User: The target is a DUF192 domain-containing protein from Candidatus Nanopusillus sp.

Target sequence: MKKIVYWKGLNAIFGLMFKIPKENTLYVLDIGKRKKANIHTFFCLKNLDIFLLDEKLNIVEFYKNVKPFRIIFPKKEFRYIVEGVSVSFEDIEYIRNNFKI

Starting nanobody, numbered sequentially: QVQLQESGGGSVQAGGSLRLSCVASGSIPGRTPMDWYRQAPGKQRELVAGIYSADIFAYGDFVKGRFTISRDNAKNTVYLQMDSLKPEDTAVYYCAAIIVRGRTLVQTYWGHGTQVTVSS

Predicted starting complex, target first:
């Protein structure tokens, strides 16, 4: 069972920058509002799976095994970033069913 | 205001070499992360190489050791040495300066690009 860590404010702004992500942990970054923005992994310490979700926790885009020091150019707006060392579609369903945001 | 100017592009036969330069002007710190990107017609731009410190580099998977990024901070210049060029390397090459403040707070300053054409 994976742990869910929910971040908003400054914690969501920096996410896993300068942090070693814990295994079996899902990191949910609430960016406050739905927007289109580029995402980067500068100063992230591990390869990350990154899922972009709308306000209803539907997946709008996802990126697997993103190396550090990369820029992602999403095509759609999103509200949440769910990331970690290993994030699956089943993990997103778990969040949707068990985590009220 | 940051301005980036690429040079060194041109036409070359497969197997040849080119050296691209990117000169930065304006208010840019000498350790600012710098990338080279490329874009062929009808394709999305893709990372070629990046230099983020004296010891931190990134290369696109397609590079496979053929290209080398380097930096001369005294001249505010980043170089891309391109060896063993293939026709697939034909693209416009862009220099970019990367300013990061948070995971979705990234500012990219782009150069105008330089054309690289590799013929068989």
């Amino acid at each position: 069972m994976k742990k869910i860590v929910y971040w908003k404010g400054l914690n969501a702004i920096f996410g896993l920058m300068f942090k070693i992500p814990k295994e079996n942990t899902l990191y949910v970054l609430d960016i406050g509002k739905r927007k289109k923005a580029n995402i980067h992994t500068f100063f992230c310490l591990k390869n990350l799976d990154i899922f972009l979700l709308d306000e209803k926790l539907n997946i709008v885009e996802f990126y697997k095994n993103v190396k550090p020091f990369r820029i992602i150019f999403p095509k759609k707006e999103f509200r949440y970033i769910v990331e970690g060392v290993s994030v699956s579609f089943e993990d997103i369903e778990y969040i949707r069913n068990n985590f009220k945001i | 205001q940051v301005q980036l100017q690429e040079s060194g592009g041109g036409s070359v036969q497969a197997g040849g070499s080119l050296r691209l330069s990117c000169v930065a002007s304006g208010s840019i710190p000498g350790r600012t992360p710098m990338d080279w990107y490329r874009q062929a017609p009808g394709k999305q731009r893709e990372l070629v190489a990046g230099i983020y410190s004296a010891d931190i580099f990134a290369y696109g998977d397609f590079v496979k050791g053929r290209f080398t990024i380097s930096r001369d901070n005294a001249k505010n210049t980043v170089y891309l040495q391109m060896d063993s060029l293939k026709p697939e390397d034909t693209a416009v090459y862009y220099c970019a300066a990367i300013i990061v403040r948070g995971r979705t707070l990234v500012q990219t300053y782009w150069g105008h690009g330089t054309q690289v054409t590799v013929s068989s």

Expert: All structures and binding effects here are computed, not measured.

User: What do Ala58Ser in CDR2 and Thr104Val in CDR3 do?

Expert: Predicted affinity increases, making this variant the current lead. Ala58 only grazes the target's Arg70, whereas Ser58 hydrogen-bonds to it and contacts Phe69. Val104 gives up threonine's packing against target Ala37 and Phe78. Binder Leu105 gains a backbone hydrogen bond with target Asn38, while binder Val106 loses its packing. The serine hydroxyl plausibly helps, but neither edit is tested alone.

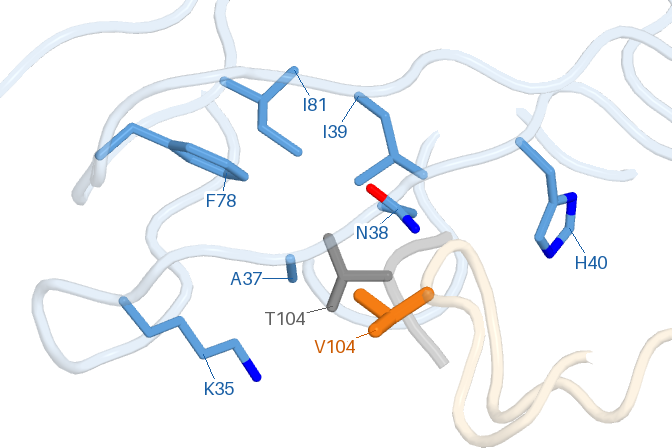
Thr104Val near target Ala37, Asn38 and Phe78, with the old side chain gray, the new one orange and target residues blue. Here and below, any dashes link polar atoms that lie close in one sampled model; the text goes by what most predictions agree on, which may be fewer bonds.

User: What about Asp35His in CDR1, Tyr52Ala in CDR2, and Arg101Asp and Gly102Ser in CDR3?

Expert: Predicted binding is greatly reduced, and the variant cannot be placed reliably. Alanine removes the Tyr52 ring that meets the target's Phe42, Phe43 and Phe69, a likely cost. Gly102 makes a backbone hydrogen bond to target His40, while Asp35 and Arg101 make only glancing contact. The individual effects cannot be separated.

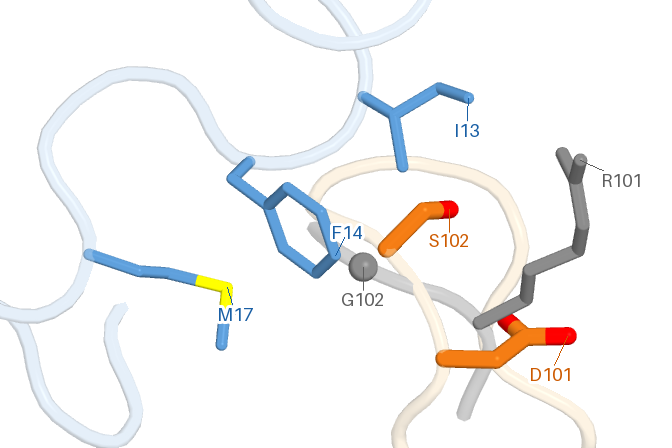
Gly102Ser and Arg101Asp near target Ile13, Phe14 and Met17.

User: And Tyr52Val and Tyr59Gly in CDR2, with Ile98Phe and Arg103Asp in CDR3?

Expert: These are predicted to destabilize the complex severely, leaving its geometry uncertain. In the current lead, Arg103 forms a salt bridge with the target's Glu83, so aspartate may replace attraction with repulsion. The variant also removes the Tyr52 ring, enlarges Ile98 against target Phe42 and Ile71, and strips Tyr59, which brushes target Arg70. Several causes are possible.

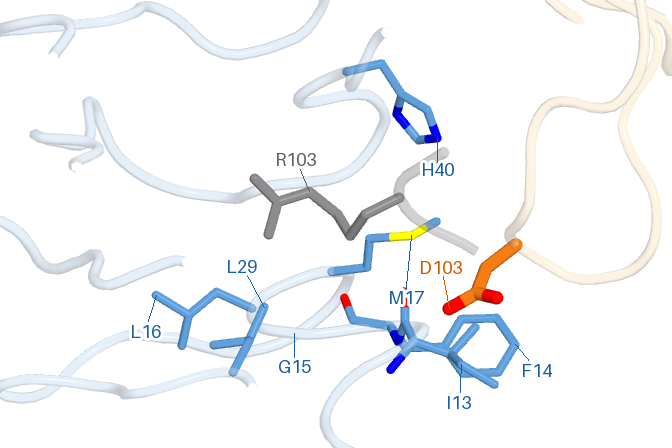
Arg103Asp, laid onto the current lead's pose, near target Ile13, Phe14 and His40.

User: How do Gly102Ile and Leu105Phe fare in CDR3?

Expert: The modelled interaction gets much weaker, with no dependable binding arrangement. Both edits add bulk where the binder's backbone hydrogen-bonds to the target, at His40 for Gly102 and Asn38 for Leu105. Crowding could disturb that close approach.

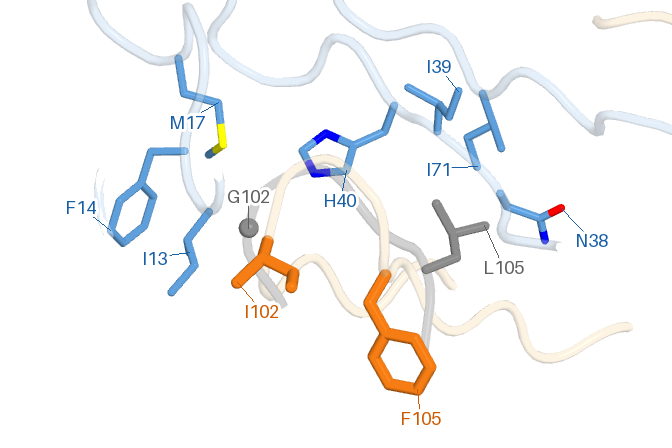
Leu105Phe and Gly102Ile near target Ile13, Asn38 and His40.

User: What happens with Val100Ile alone, also in CDR3?

Expert: It is computed to be strongly unfavorable, and its placement is unresolved. Val100 rests against the target's His40 and Phe42. Isoleucine adds just one carbon, and these contacts do not explain so large a loss.

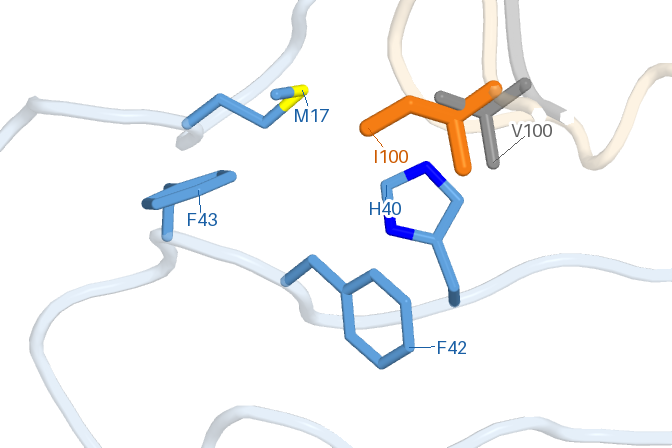
Val100Ile beside target His40, Phe42 and Phe43.

User: And Leu105Val alone?

Expert: Predicted binding is greatly improved, and this becomes the current lead. Valine keeps the backbone bond with the target's Asn38 and the packing against Asn38 and His40, but drops leucine's contacts with Ile39 and Ile71. Binder Tyr59 gains a backbone hydrogen bond to target Arg70. A shorter, beta-branched residue may suit the extended backbone here and let the nanobody settle better.

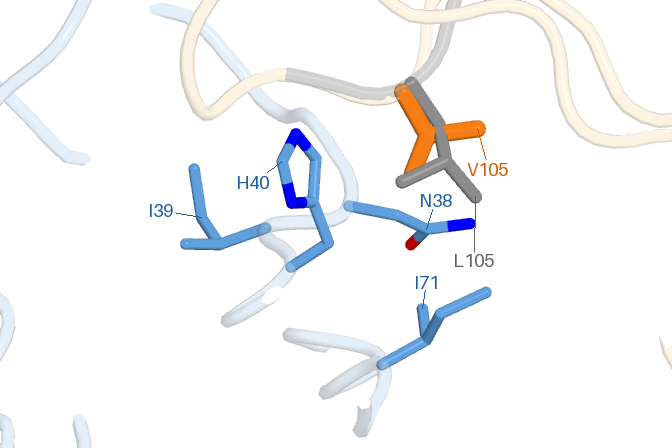
Leu105Val beside target Asn38, Ile39, His40 and Ile71.

User: What about Asp35Glu, Tyr59Asn, Ile98Leu and Arg103Asp together?

Expert: Predicted affinity decreases sharply, and no trustworthy complex emerges. Aspartate again removes Arg103's positive charge near the target's Glu83, along with its reach to Phe14, Met17 and Cys44. That is a reasonable suspect, though the edits at binder positions 35, 59 and 98 could contribute.

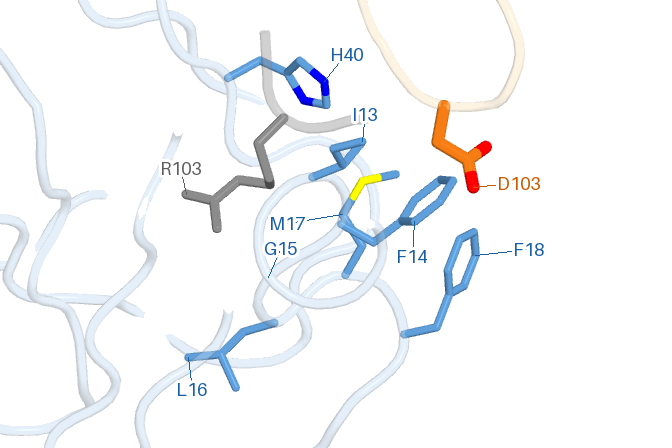
Arg103Asp, superimposed on the current lead's pose, near target Phe14, Met17 and His40.

User: What does Tyr52Trp do in CDR2?

Expert: It is predicted to destabilize the complex substantially. Tryptophan keeps the target's Phe43 and Phe69 and reaches Phe18, but loses Phe42. Tyrosine's smaller ring seems to fit this aromatic cluster better.

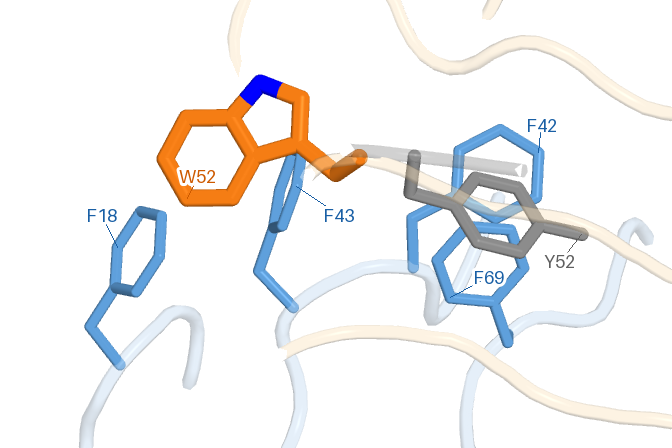
Tyr52Trp among target Phe18, Phe42, Phe43 and Phe69.

User: And Val104Phe in CDR3?

Expert: The modelled interaction gets stronger, so Phe104 joins the current lead. Valine only skims the target's Ala37, Asn38 and His40. Phenylalanine reaches Ile31, Lys35, Ile39, Phe78 and Ile81, probably filling a largely hydrophobic pocket that valine leaves open.

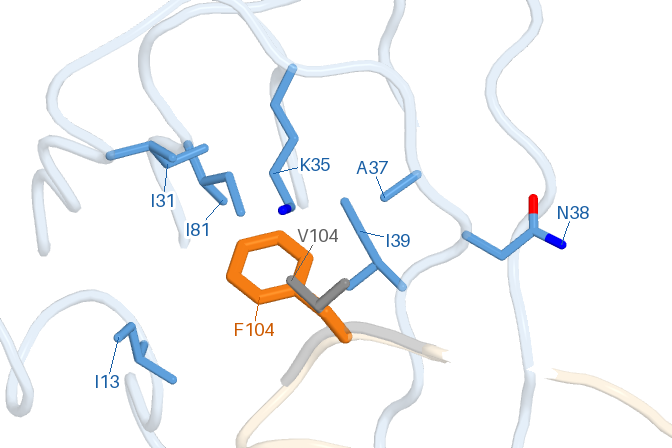
Val104Phe near target Ile31, Lys35, Ile39 and Ile81.

User: How about Asp35Glu with Val100Ala, Arg103Tyr and Phe104Pro?

Expert: The combination is computed to be highly unfavorable, without a reliable pose. Alanine offers the target's His40 and Phe42 less surface, and tyrosine cannot form the Glu83 salt bridge. Proline removes the pocket-filling ring and constrains the binder's backbone. Any of these could matter.

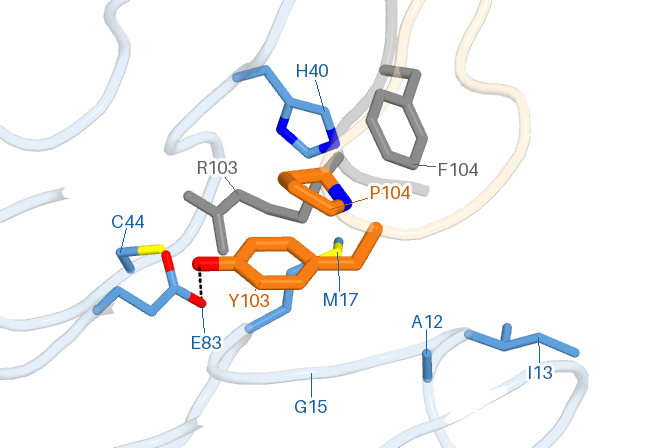
Arg103Tyr and Phe104Pro near target Ile13, His40 and Glu83.

User: What about Asp35Glu, Ile56Thr in CDR2, and Ile99Leu and Val100Ile in CDR3?

Expert: Together they are predicted to stabilize the complex, and all four enter the current lead. Glu35 adds a faint contact with the target's Phe69 to those with Phe42 and Ile71. Thr56 still meets Phe43 and Phe69, and Ile100 still meets His40 and Phe42. Position 99 has no lasting target contact with either residue. So little changes that the contacts do not explain the gain. Val100Ile was very costly alone in an earlier design, so its effect may depend on the surrounding sequence.

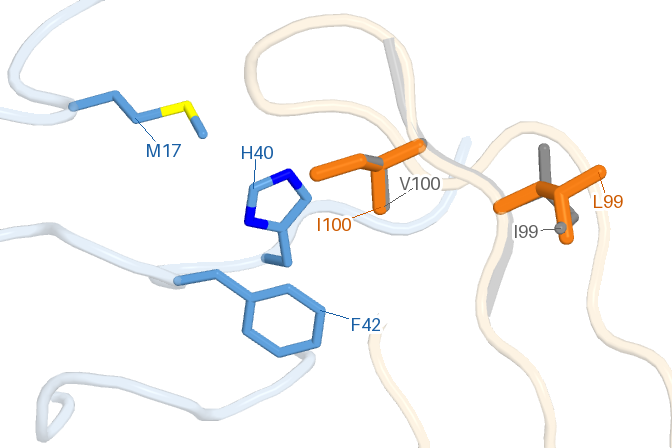
Val100Ile and Ile99Leu near target Met17, His40 and Phe42.

User: And Tyr59Phe with Arg103Phe?

Expert: Predicted binding is heavily reduced. Phe59 retains the backbone bond to the target's Arg70. Phe103 keeps the backbone pairing with target Ile13 and His40 and finds new neighbors, including Leu29, Ile39 and Ile81, while binder Phe104 trades Ile81 for Ala37. The Glu83 salt bridge and an additional bond to His40's backbone disappear. Hydrophobic contact apparently cannot replace them, although Tyr59Phe may share the cost.

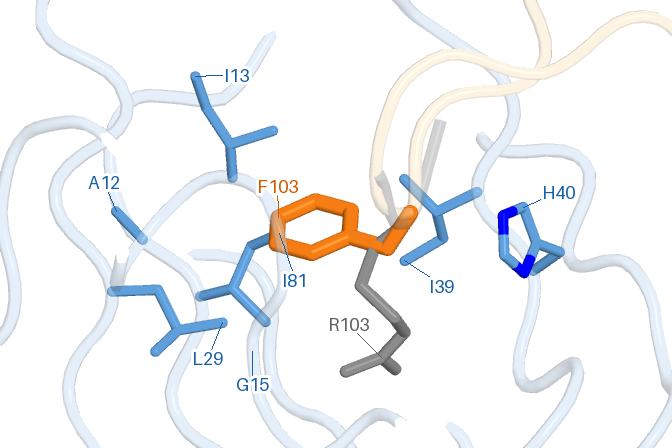
Arg103Phe near target Ile13, Leu29, Ile39 and Ile81.

User: What does Ile98Lys do in CDR3?

Expert: Predicted affinity decreases steeply. Isoleucine lies against the target's Phe42 and Ile71, whereas lysine keeps only Ile71. It probably both loses packing and brings an unpaired charge to a nonpolar patch.

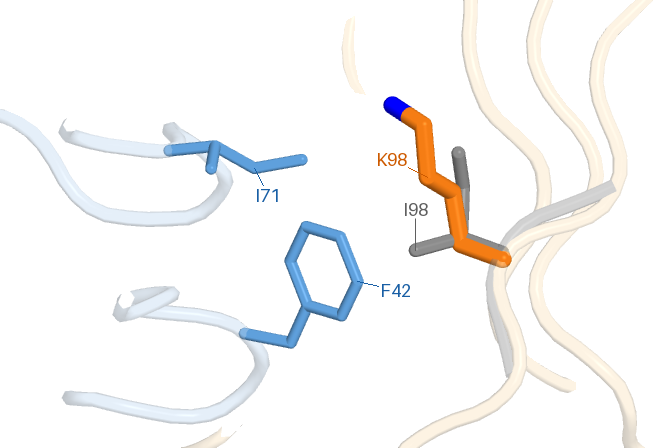
Ile98Lys beside target Phe42 and Ile71.

User: How do Ser58Ile and Gly102Trp fare?

Expert: The modelled interaction gets far weaker. Ile58 still touches the target's Phe69 but has no hydroxyl to bond with Arg70, which also loses contact with binder framework residue Leu47. Trp102 keeps the His40 backbone bond and adds target Ile13 and Phe14, while binder Arg103 loses target Cys44. The missing hydrogen bond, a displaced loop or both could be responsible.

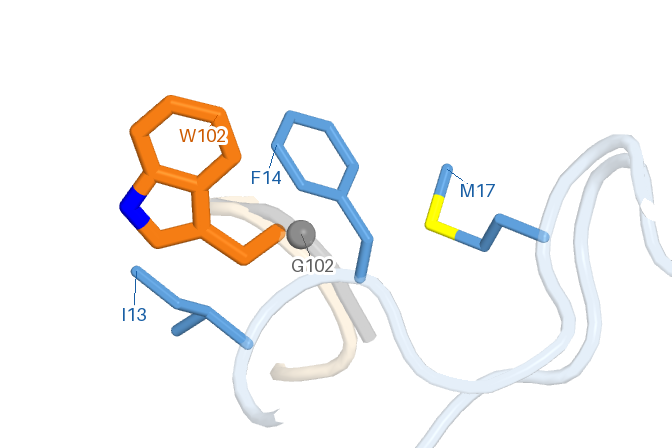
Gly102Trp near target Ile13, Phe14 and Met17.

User: And Glu35Gly in CDR1?

Expert: This edit is computed to be very unfavorable. Glutamate's light contacts with the target's Phe42, Phe69 and Ile71 vanish. Binder Tyr52 also loses target Phe42, while binder Pro33 and Ile100 pick up target Phe43. Glu35 may support its neighbors' arrangement, or glycine may make the backbone too flexible.

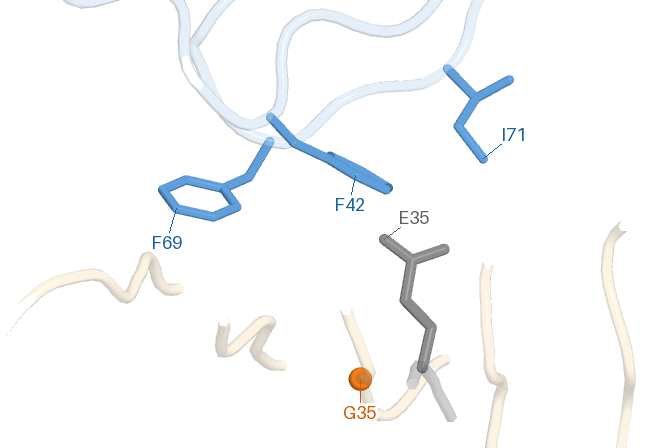
Glu35Gly near target Phe42, Phe69 and Ile71.

User: What about Ile100Leu with Gly102Val?

Expert: Predicted binding is again much reduced. Leu100 keeps the target's His40 and Phe42, and Val102 adds Ile13 and Phe14 while retaining its backbone bond. However, binder Arg103 loses its backbone pairing with target Ile13 and its contact with Cys44. A side chain at 102 may push the loop out of position, though glycine is never replaced alone.

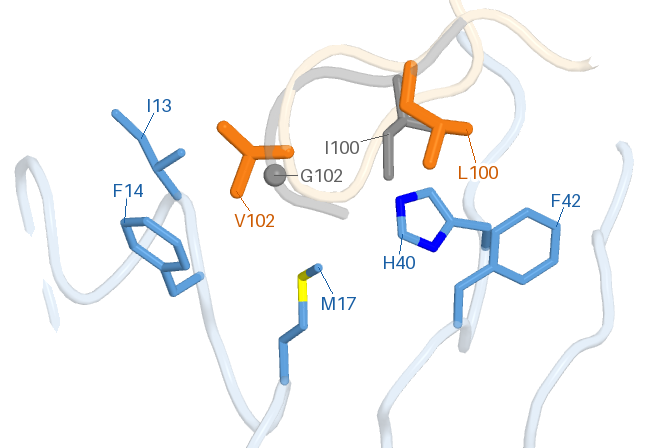
Gly102Val and Ile100Leu near target Ile13, Phe14, His40 and Phe42.

User: And Arg103Asn by itself?

Expert: It is predicted to destabilize the complex markedly. Asparagine preserves the backbone pairing with the target's Ile13 and His40 and adds bonds to the backbones of Ile13 and Phe14. It loses the Glu83 salt bridge, the Cys44 contact and the additional His40 bond. This suggests that arginine's length and charge matter beyond its backbone.

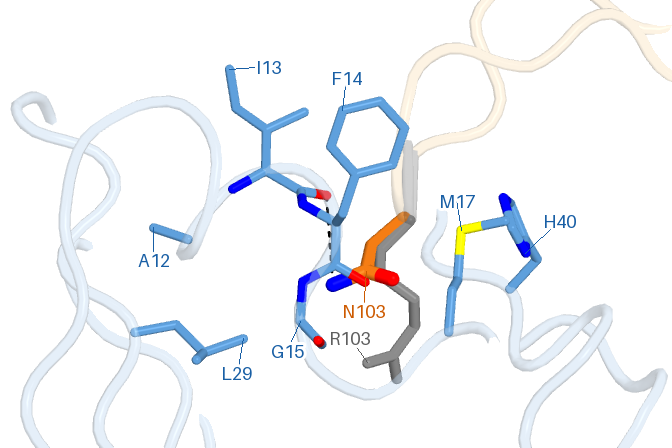
Arg103Asn near target Ile13, Phe14 and His40.

User: Which design is best overall?

Expert: It is the current lead, carrying Asp35Glu, Ile56Thr, Ala58Ser, Ile99Leu, Val100Ile, Thr104Phe and Leu105Val. Its predicted binding is greatly improved over the start, and its interface is confidently modelled.

Final sequence: QVQLQESGGGSVQAGGSLRLSCVASGSIPGRTPMEWYRQAPGKQRELVAGIYSADTFSYGDFVKGRFTISRDNAKNTVYLQMDSLKPEDTAVYYCAAILIRGRFVVQTYWGHGTQVTVSS

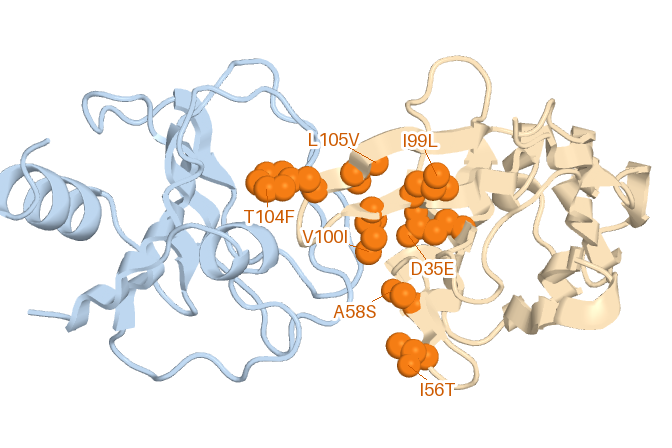
The whole final complex, with the target pale blue, the binder pale orange and side chains that differ from the start as orange spheres.

User: What does this target want from a binder?

Expert: The predictions favor a CDR3 that hydrogen-bonds through its backbone to the target's Ile13, Asn38 and His40. That loop does best with glycine at 102, a long, positive arginine at 103 reaching target Glu83, phenylalanine in the pocket at 104 and compact valine at 105.

The target's Phe42, Phe43, Phe69 and Ile71 form a nonpolar patch, suited to the binder's Tyr52 ring and aliphatic side chains at 98 and 100. Alongside it, binder Ser58 and Tyr59 hydrogen-bond to target Arg70, and binder Asp61 pairs with target Lys67.

The predictions argue against replacing Arg103, putting lysine at 98, enlarging Tyr52 to tryptophan or cutting Glu35 down to glycine. Less certainly, they disfavor shrinking Tyr52 or adding a side chain at 102. Extra contact appears useful when it fills open space and preserves the existing salt bridges and backbone bonds.